The binder, an antibody Fv, covered a mixed surface on an RNA-binding protein: lysine-rich loops and strands, an acidic loop residue, and a helical patch of proline and phenylalanine.

Target: MNQKLKTKATITCPKCNFKKEEKMPTDACQHFYKCTSCGEVLKPKDGECCVFCSYADSKCPPKQFESKETV

Starting antibody: VH: QVQLVQSGAEVKKPGASVKVSCKASGYNITYSLIHWVRQAPGQGLEWMGEIYPPYAVTNYNEKFNTRVTMTRDTSTSTVYMELSSLRSEDTAVYYCVLQNYIGGTNVLEYWGQGTTVTVSS VL: DIQLTQSPSFLSASVGDRVTITCSASTSVSDVEWYQQKPGKAPKLLIYTGSILHSGVPSRFSGSGSGTEFTLTISSLQPEDFATYYCHQDSDDPWTFGQGTKLEIK

Predicted complex (target, then binder):
Amino acid sequence: MNQKLKTKATITCPKCNFKKEEKMPTDACQHFYKCTSCGEVLKPKDGECCVFCSYADSKCPPKQFESKETV
Amino acid sequence: QVQLVQSGAEVKKPGASVKVSCKASGYNITYSLIHWVRQAPGQGLEWMGEIYPPYAVTNYNEKFNTRVTMTRDTSTSTVYMELSSLRSEDTAVYYCVLQNYIGGTNVLEYWGQGTTVTVSS
Amino acid sequence: DIQLTQSPSFLSASVGDRVTITCSASTSVSDVEWYQQKPGKAPKLLIYTGSILHSGVPSRFSGSGSGTEFTLTISSLQPEDFATYYCHQDSDDPWTFGQGTKLEIK
Repeated sequence: MNQKLKTKATITCPKCNFKKEEKMPTDACQHFYKCTSCGEVLKPKDGECCVFCSYADSKCPPKQFESKETV
Repeated sequence: QVQLVQSGAEVKKPGASVKVSCKASGYNITYSLIHWVRQAPGQGLEWMGEIYPPYAVTNYNEKFNTRVTMTRDTSTSTVYMELSSLRSEDTAVYYCVLQNYIGGTNVLEYWGQGTTVTVSS
Repeated sequence: DIQLTQSPSFLSASVGDRVTITCSASTSVSDVEWYQQKPGKAPKLLIYTGSILHSGVPSRFSGSGSGTEFTLTISSLQPEDFATYYCHQDSDDPWTFGQGTKLEIK
């Protein structure tokens, strides 16, 4: 089943557990995110591309279809 | 400076197909969504769908799902929209639109000049 | 599909007037964008996220609203504001536009 590109994801702040749906860039990996509830500045976990890959319910757009890159 | 240049006007008969090209300059289209929006004479804007060129992933408006195909050639920074089984009500200006991320959101920021497709007997 | 209904569909006003255009959504949306289109030209982004002016847009334009009701306001109409205006939603697929408001300047 073909899936469409997700440009939104729900991010969960690791400090205060506040959840918010955020729109994601399609042409960059976002490195910093400020929680809109507590103000904590998030950055990706070691080895991950962006804050959405680390703390959201979806990978960022550049990473969503990596397996499709084969031939 | 981003610029989208579309192929020229087309005149088609009912039942034919049309393929419109959209070439990006000043921007690498391999990372951003490209949308297609059409406008019939004297009418409003209608979203047809989108392509994500890095993986050629598409999302079509269900109204067009059986008749529209969007493709890309990343080596030439070009996307294509093909509409088949043309009817007179497909007469419109067809726009390609490059999505950009600003202020924490995605917007339809850069529009091609439009391609007029006329479908007549 | 989320339907956007603009009011009025046609408006005639004088230079210097305050003009307000309404966009009503059939169900709640996060926000709308506003576009200006002049004859023979592609649409131009004016406002995104309901209220933020795009780069280069004059401060006489403003947007407001939430939920199902949104407005575009031109505080002091100028001759170059003669155009058709569209609201747009990207909260749900398919993306949809309002039917447009044609603004004539008298």

Every structure and effect on binding described here was computed, not measured. Residues are numbered sequentially along each chain, not by an antibody convention.

Initially, the heavy-chain CDR-H2 loop lay across target Leu5, Pro61 and Phe65, while CDR-H1 met target Asp27 and CDR-H3 followed target Lys23 to Pro25. Light-chain aspartates paired with target Lys4 and Lys23. Each round was compared with the baseline, the best design so far.

## Round 1: L33I and Y55S

Heavy-chain L33I and Y55S together were predicted to cost a great deal of affinity. Heavy-chain Leu33 had rested against target Leu5 and Thr26, while heavy-chain Tyr55 covered target Phe65 and Glu66 and hydrogen-bonded to the target's Pro62 backbone. The variant could not be placed reliably, but serine probably left that helix too exposed.

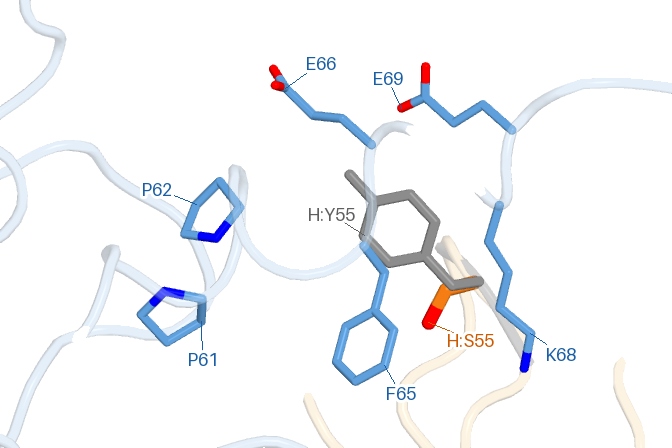
Heavy-chain Y55S overlaid on the baseline pose near target Pro62, Phe65 and Glu66, with the old side chain gray, the new one orange and target residues blue. Each close-up shows one of several predicted models, with close polar atoms joined by dashes; the text goes by what most predictions agree on, which may be fewer bonds.

## Round 2: Y55V and V57Y

The heavy-chain pair Y55V and V57Y underperformed the baseline in the model, with no dependable pose. The swap moved an aromatic ring two places along CDR-H2. Valine lacks the hydroxyl of heavy-chain Tyr55, and tyrosine may have crowded the spot where heavy-chain Val57 met target Lys4 and Phe65.

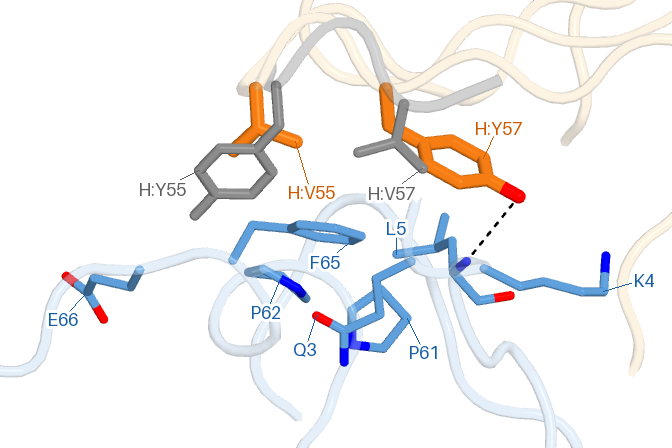
Heavy-chain V57Y and Y55V beside target Lys4, Pro62 and Phe65.

## Round 3: Y52L, Y55V and N59D

For heavy-chain Y52L, Y55V and N59D, the computed verdict was strongly destabilizing for binding. Heavy-chain Tyr52 had touched target Leu5, Thr26 and Pro61 and hydrogen-bonded to the Thr26 backbone. The new pose was uncertain, but losing two tyrosines plausibly outweighed any attraction from an aspartate where heavy-chain Asn59 had met target Lys4.

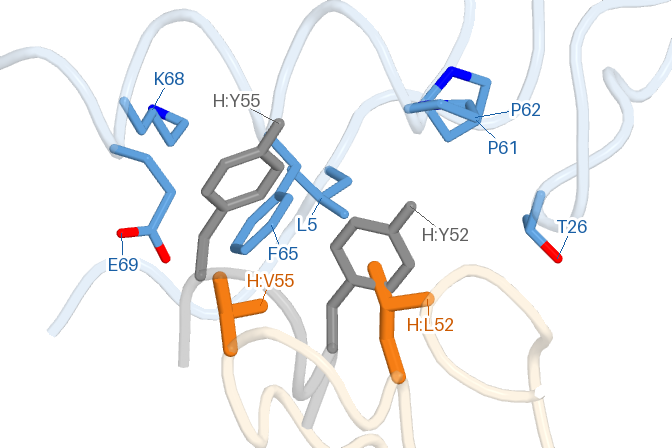
Heavy-chain Y52L and Y55V near target Leu5, Thr26, Pro61 and Phe65.

## Round 4: S32A, Y52L and Y55F

Heavy-chain S32A, Y52L and Y55F probably meant a large loss in affinity, and the model settled on no arrangement. Heavy-chain Ser32 had only grazed target Thr26 and Asp27. The other changes removed both tyrosine hydroxyls, so hydrophobic bulk alone may not have held CDR-H2 against the target backbone.

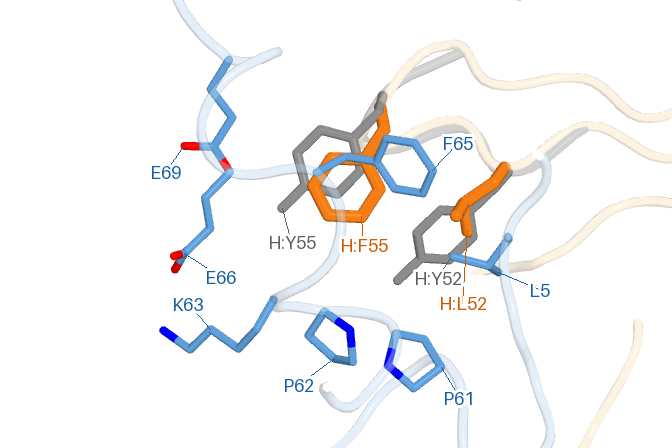
Heavy-chain Y55F and Y52L overlaid on the baseline pose near target Leu5, Pro61 and Phe65.

## Round 5: L33A, Y101A and T105W

The heavy-chain set L33A, Y101A and T105W fell far below the baseline in predicted binding. Heavy-chain Tyr101 had lain along target Lys23, Met24 and Pro25, bonding to the Lys23 backbone, and heavy-chain Thr105 also hydrogen-bonded to that lysine. No trustworthy pose emerged; the alanines presumably left gaps, and tryptophan may not have fitted.

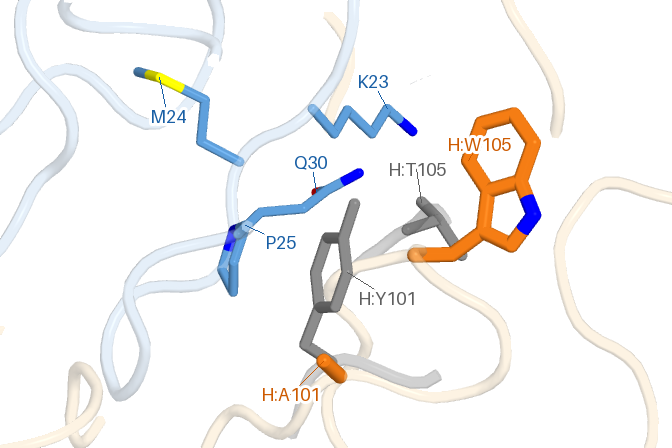
Heavy-chain Y101A and T105W overlaid on the baseline pose beside target Lys23, Met24 and Pro25.

## Round 6: Y31G, G104I and N106V

The model judged heavy-chain Y31G, G104I and N106V highly destabilizing for binding, leaving their contacts unresolved. Glycine removed the heavy-chain Tyr31 ring from target Asp27, and isoleucine added bulk where heavy-chain Gly104 had skimmed target Lys23. Valine could not reproduce the side-chain hydrogen bond from heavy-chain Asn106 to the target's Met24 backbone.

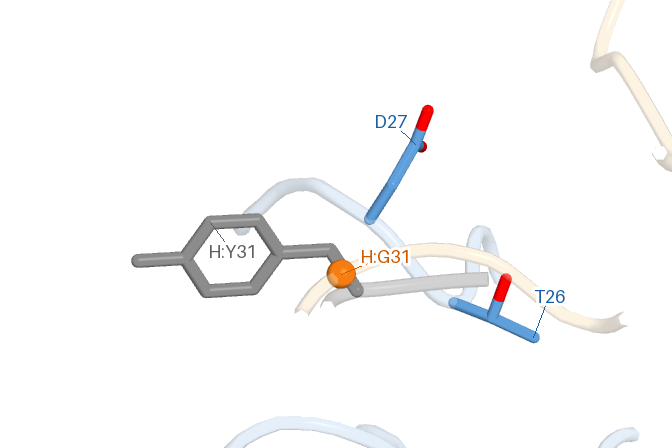
Heavy-chain Y31G beside target Thr26 and Asp27.

## Round 7: P54A and N106T

With heavy-chain P54A and N106T, a steep drop in affinity was expected, and the pose was unreliable. Heavy-chain Pro54 had no lasting target contact, but its rigid ring may have shaped CDR-H2. Threonine, shorter than asparagine, might have missed the target's Met24 backbone. The pairing left the cause open.

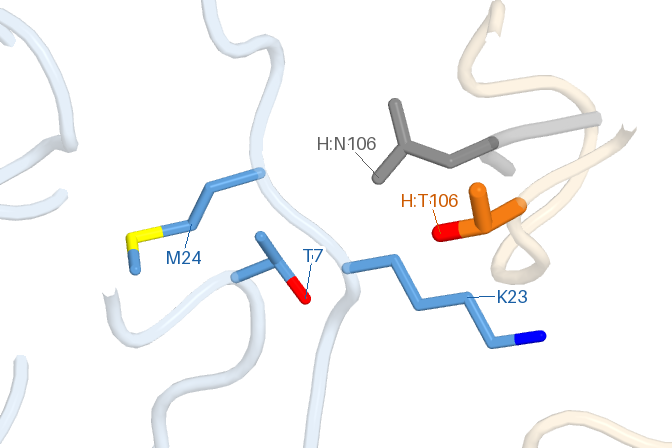
Heavy-chain N106T overlaid on the baseline pose near target Thr7, Lys23 and Met24.

## Round 8: Q99R, N106L and D93Q

Heavy-chain Q99R and N106L with light-chain D93Q trailed the baseline badly in the prediction, without a convincing pose. Neutralizing light-chain Asp93 ruled out its salt bridge to target Lys4, and leucine offered nothing polar to the target's Met24 backbone. Heavy-chain Gln99 had only brushed target Thr26; arginine there brought positive charge toward a lysine-rich surface.

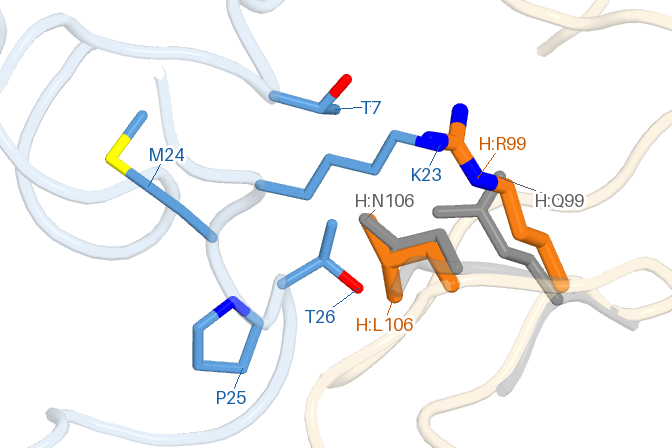
Heavy-chain N106L and Q99R overlaid on the baseline pose near target Lys23, Met24 and Thr26.

## Round 9: Y101E and T105D

Heavy-chain Y101E and T105D came out as severely destabilizing for modelled binding. Both original residues had hydrogen-bonded to target Lys23, so acids might seem suitable. The geometry was uncertain, but glutamate probably made a poor substitute for a ring lying along target Met24 and Pro25.

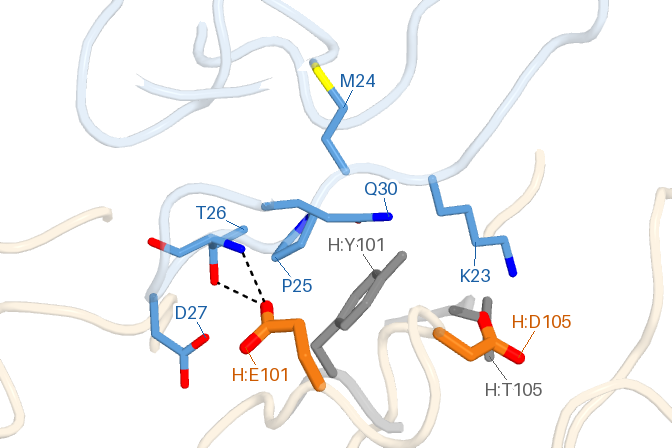
Heavy-chain Y101E and T105D near target Lys23, Met24, Pro25 and Asp27.

## Round 10: N106T, S91W and W95Y

Heavy-chain N106T with light-chain S91W and W95Y gave a large predicted gain in affinity and became the baseline. Light-chain Ser91 had made a backbone hydrogen bond to target Lys8; tryptophan instead spread across target Lys8, Glu21 and Lys23, whose long side chains offer carbon surface to a flat ring. Light-chain Tyr95 hydrogen-bonded to target Lys8, where the old tryptophan had made no consistent contact.

Heavy-chain Thr106 gave up the bond to target Met24 and leaned on target Lys23, which gained a salt bridge from light-chain Glu33. Heavy-chain Tyr101 stopped pressing on that lysine and bonded to target Gln30, while heavy-chain Val57 reached target Leu5. N106T had also appeared in round 7, so its partners evidently mattered, though no change was isolated.

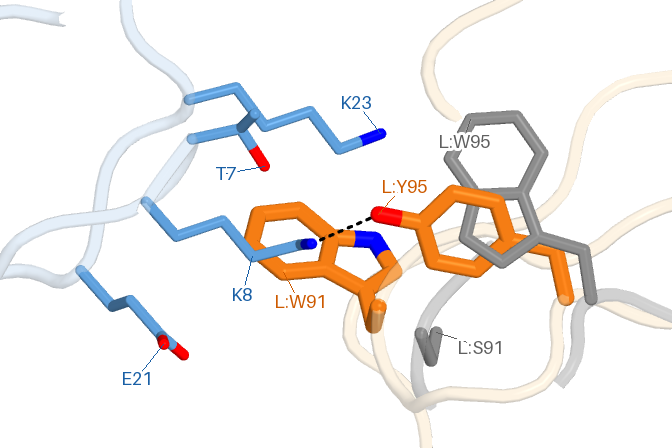
Light-chain S91W and W95Y beside target Lys8, Glu21 and Lys23.

## Round 11: L33G and Y52L

Heavy-chain L33G and Y52L performed far worse than the new baseline in the calculation, which could not position the variant with confidence. Both original side chains had met target Thr26, and shrinking them probably hollowed out that contact. Every variant containing Y52L had fared very poorly, though always with other changes.

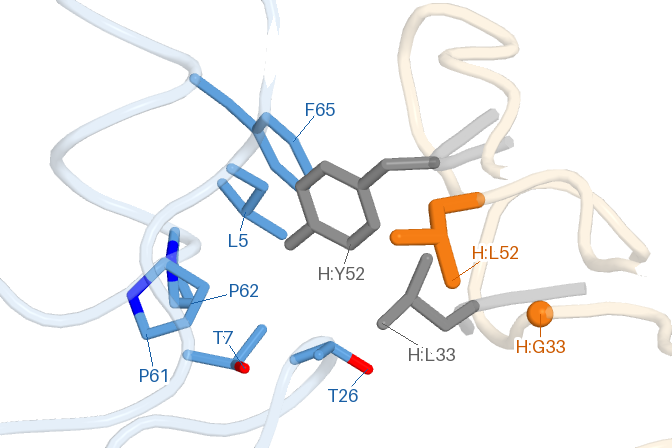
Heavy-chain Y52L and L33G near target Leu5, Thr26 and Pro61.

## Round 12: L33Q, V57I and D90S

The computed effect of heavy-chain L33Q and V57I with light-chain D90S was sharply destabilizing for binding, and the pose remained doubtful. Serine removed the charge that paired light-chain Asp90 with target Lys23. Glutamine made the contact with target Thr26 more polar, while isoleucine may have crowded target Lys4, Leu5 and Phe65.

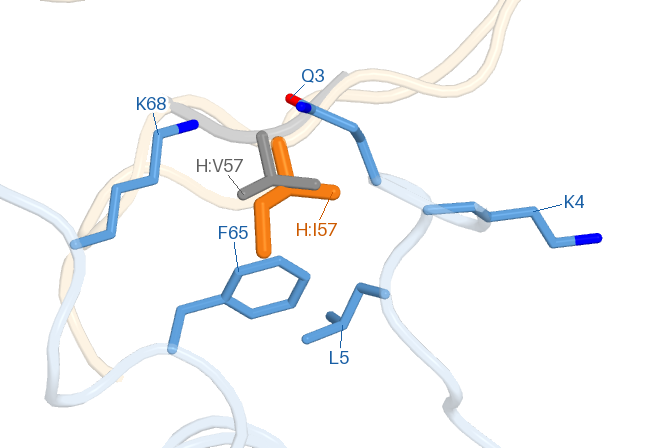
Heavy-chain V57I overlaid on the baseline pose beside target Lys4, Leu5 and Phe65.

## Round 13: Y27W and P53V

Heavy-chain Y27W and P53V brought a probable gain in affinity and were carried forward. The contacts did not explain it. Heavy-chain Tyr27 had hydrogen-bonded to target Asp27, which tryptophan only grazed, and heavy-chain position 53 stayed away from the target. Heavy-chain Tyr55, Val57 and Tyr101 also lost contact with target Glu66, Leu5 and the Lys23 backbone, respectively. An effect on loop shape was one possibility.

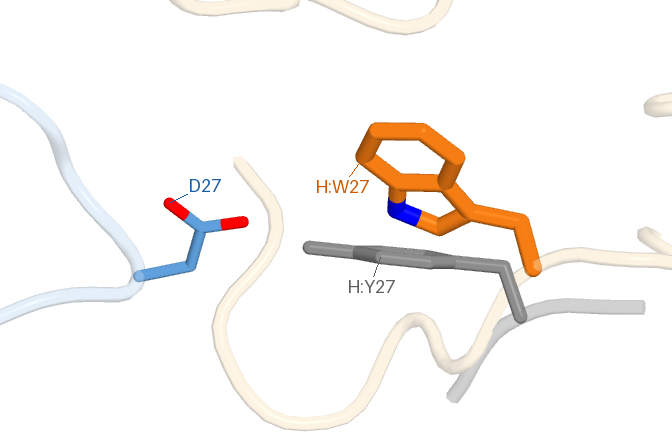
Heavy-chain Y27W beside target Asp27.

## Round 14: Y31D, T106R and D31Y

Heavy-chain Y31D and T106R with light-chain D31Y were predicted to lag far behind the baseline. Heavy-chain Tyr31 had touched target Asp27 and Pro62 and made a backbone hydrogen bond to target Thr26; aspartate kept only the Asp27 contact, putting like charges together. Light-chain Tyr31 still met target Lys23 but lost the aspartate's salt bridge.

Heavy-chain Arg106 bonded to target Thr7, yet also placed its positive charge beside target Lys23. Heavy-chain Tyr101 and Thr105 regained bonds to that lysine as contacts with target Lys8, Thr26 and Gln30 fell away. Mismatched charge seemed the likeliest explanation.

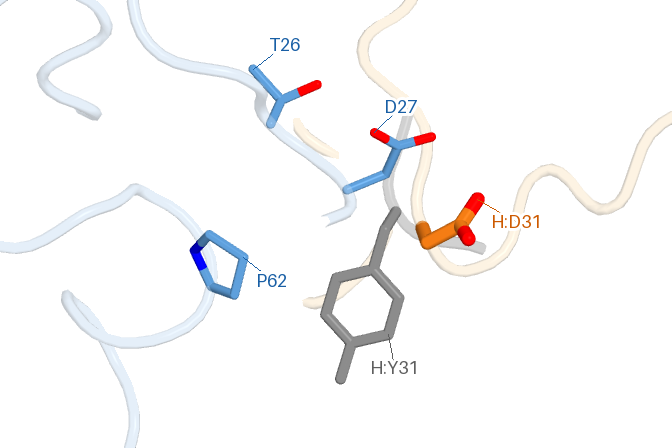
Heavy-chain Y31D near target Thr26, Asp27 and Pro62.

## Round 15: Y31E and Q99E

Heavy-chain Y31E and Q99E proved destabilizing for predicted binding. Heavy-chain Glu31 still touched target Asp27 but lost the tyrosine's contacts with target Thr26 and Pro62, while heavy-chain Glu99 only skimmed target Thr26, as glutamine had. The salt bridge from light-chain Asp31 to target Lys23 also disappeared. Again, an acid seemed a poor replacement for this ring.

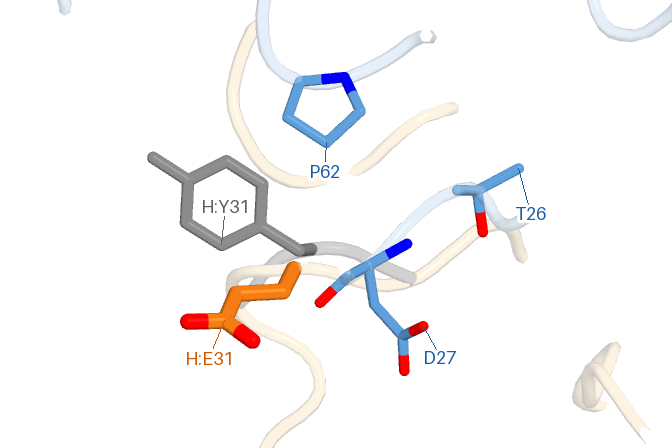
Heavy-chain Y31E near target Thr26, Asp27 and Pro62.

## Round 16: Y55F, N59G and Y101E

Heavy-chain Y55F, N59G and Y101E likely lowered affinity, according to the model. Phenylalanine stayed against target Phe65 but lost the hydrogen bond to target Pro62, and glycine let go of target Lys4. Heavy-chain Glu101 kept target Pro25, lost target Met24 and Gln30, and sat near the like charge of target Asp27. Heavy-chain Thr106 traded packing for a backbone bond to target Lys23, which lost its salt bridge with light-chain Asp31.

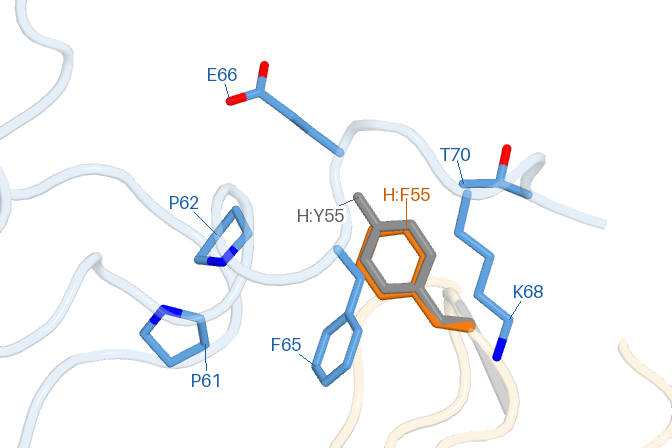
Heavy-chain Y55F beside target Pro61, Pro62 and Phe65.

## What the predictions favor

The best design came from round 13 and carried heavy-chain Y27W, P53V and N106T with light-chain S91W and W95Y. Its predicted binding far exceeded the starting antibody's, with moderate confidence in the interface.

Final antibody: VH: QVQLVQSGAEVKKPGASVKVSCKASGWNITYSLIHWVRQAPGQGLEWMGEIYVPYAVTNYNEKFNTRVTMTRDTSTSTVYMELSSLRSEDTAVYYCVLQNYIGGTTVLEYWGQGTTVTVSS VL: DIQLTQSPSFLSASVGDRVTITCSASTSVSDVEWYQQKPGKAPKLLIYTGSILHSGVPSRFSGSGSGTEFTLTISSLQPEDFATYYCHQDWDDPYTFGQGTKLEIK

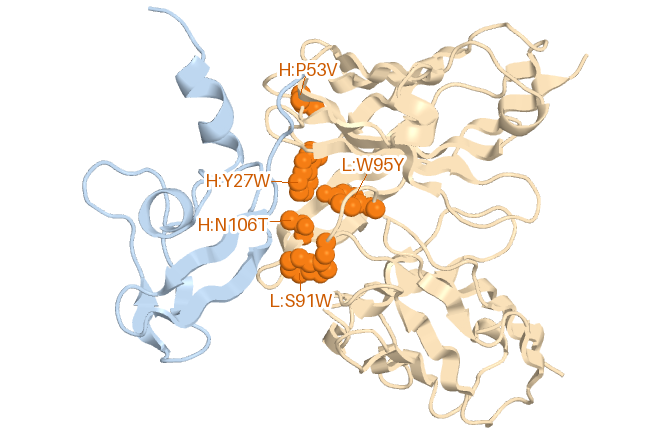
The final complex, with the target pale blue, the antibody pale orange and side chains that differ from the start as orange spheres.

Because changes came in groups, the preferences at single positions remain inferences. The predictions favored tyrosines at heavy-chain 52 and 55, combining rings against target Leu5, Pro61 and Phe65 with hydrogen bonds to the target backbone. They also favored tyrosines at heavy-chain 31 and 101 along target Met24 to Asp27, supported by leucine at heavy-chain 33 and compact valine at 57.

Around target Lys23, the model preferred acids at light-chain 31, 33 and 90, with a small, neutral threonine at heavy-chain 106. Tryptophan at light-chain 91 covered the neighboring strands, and tyrosine at light-chain 95 bonded to target Lys8. The predictions argued against shrinking the central tyrosines, placing acids near target Asp27, and removing negative charge or adding positive charge beside the target's lysines.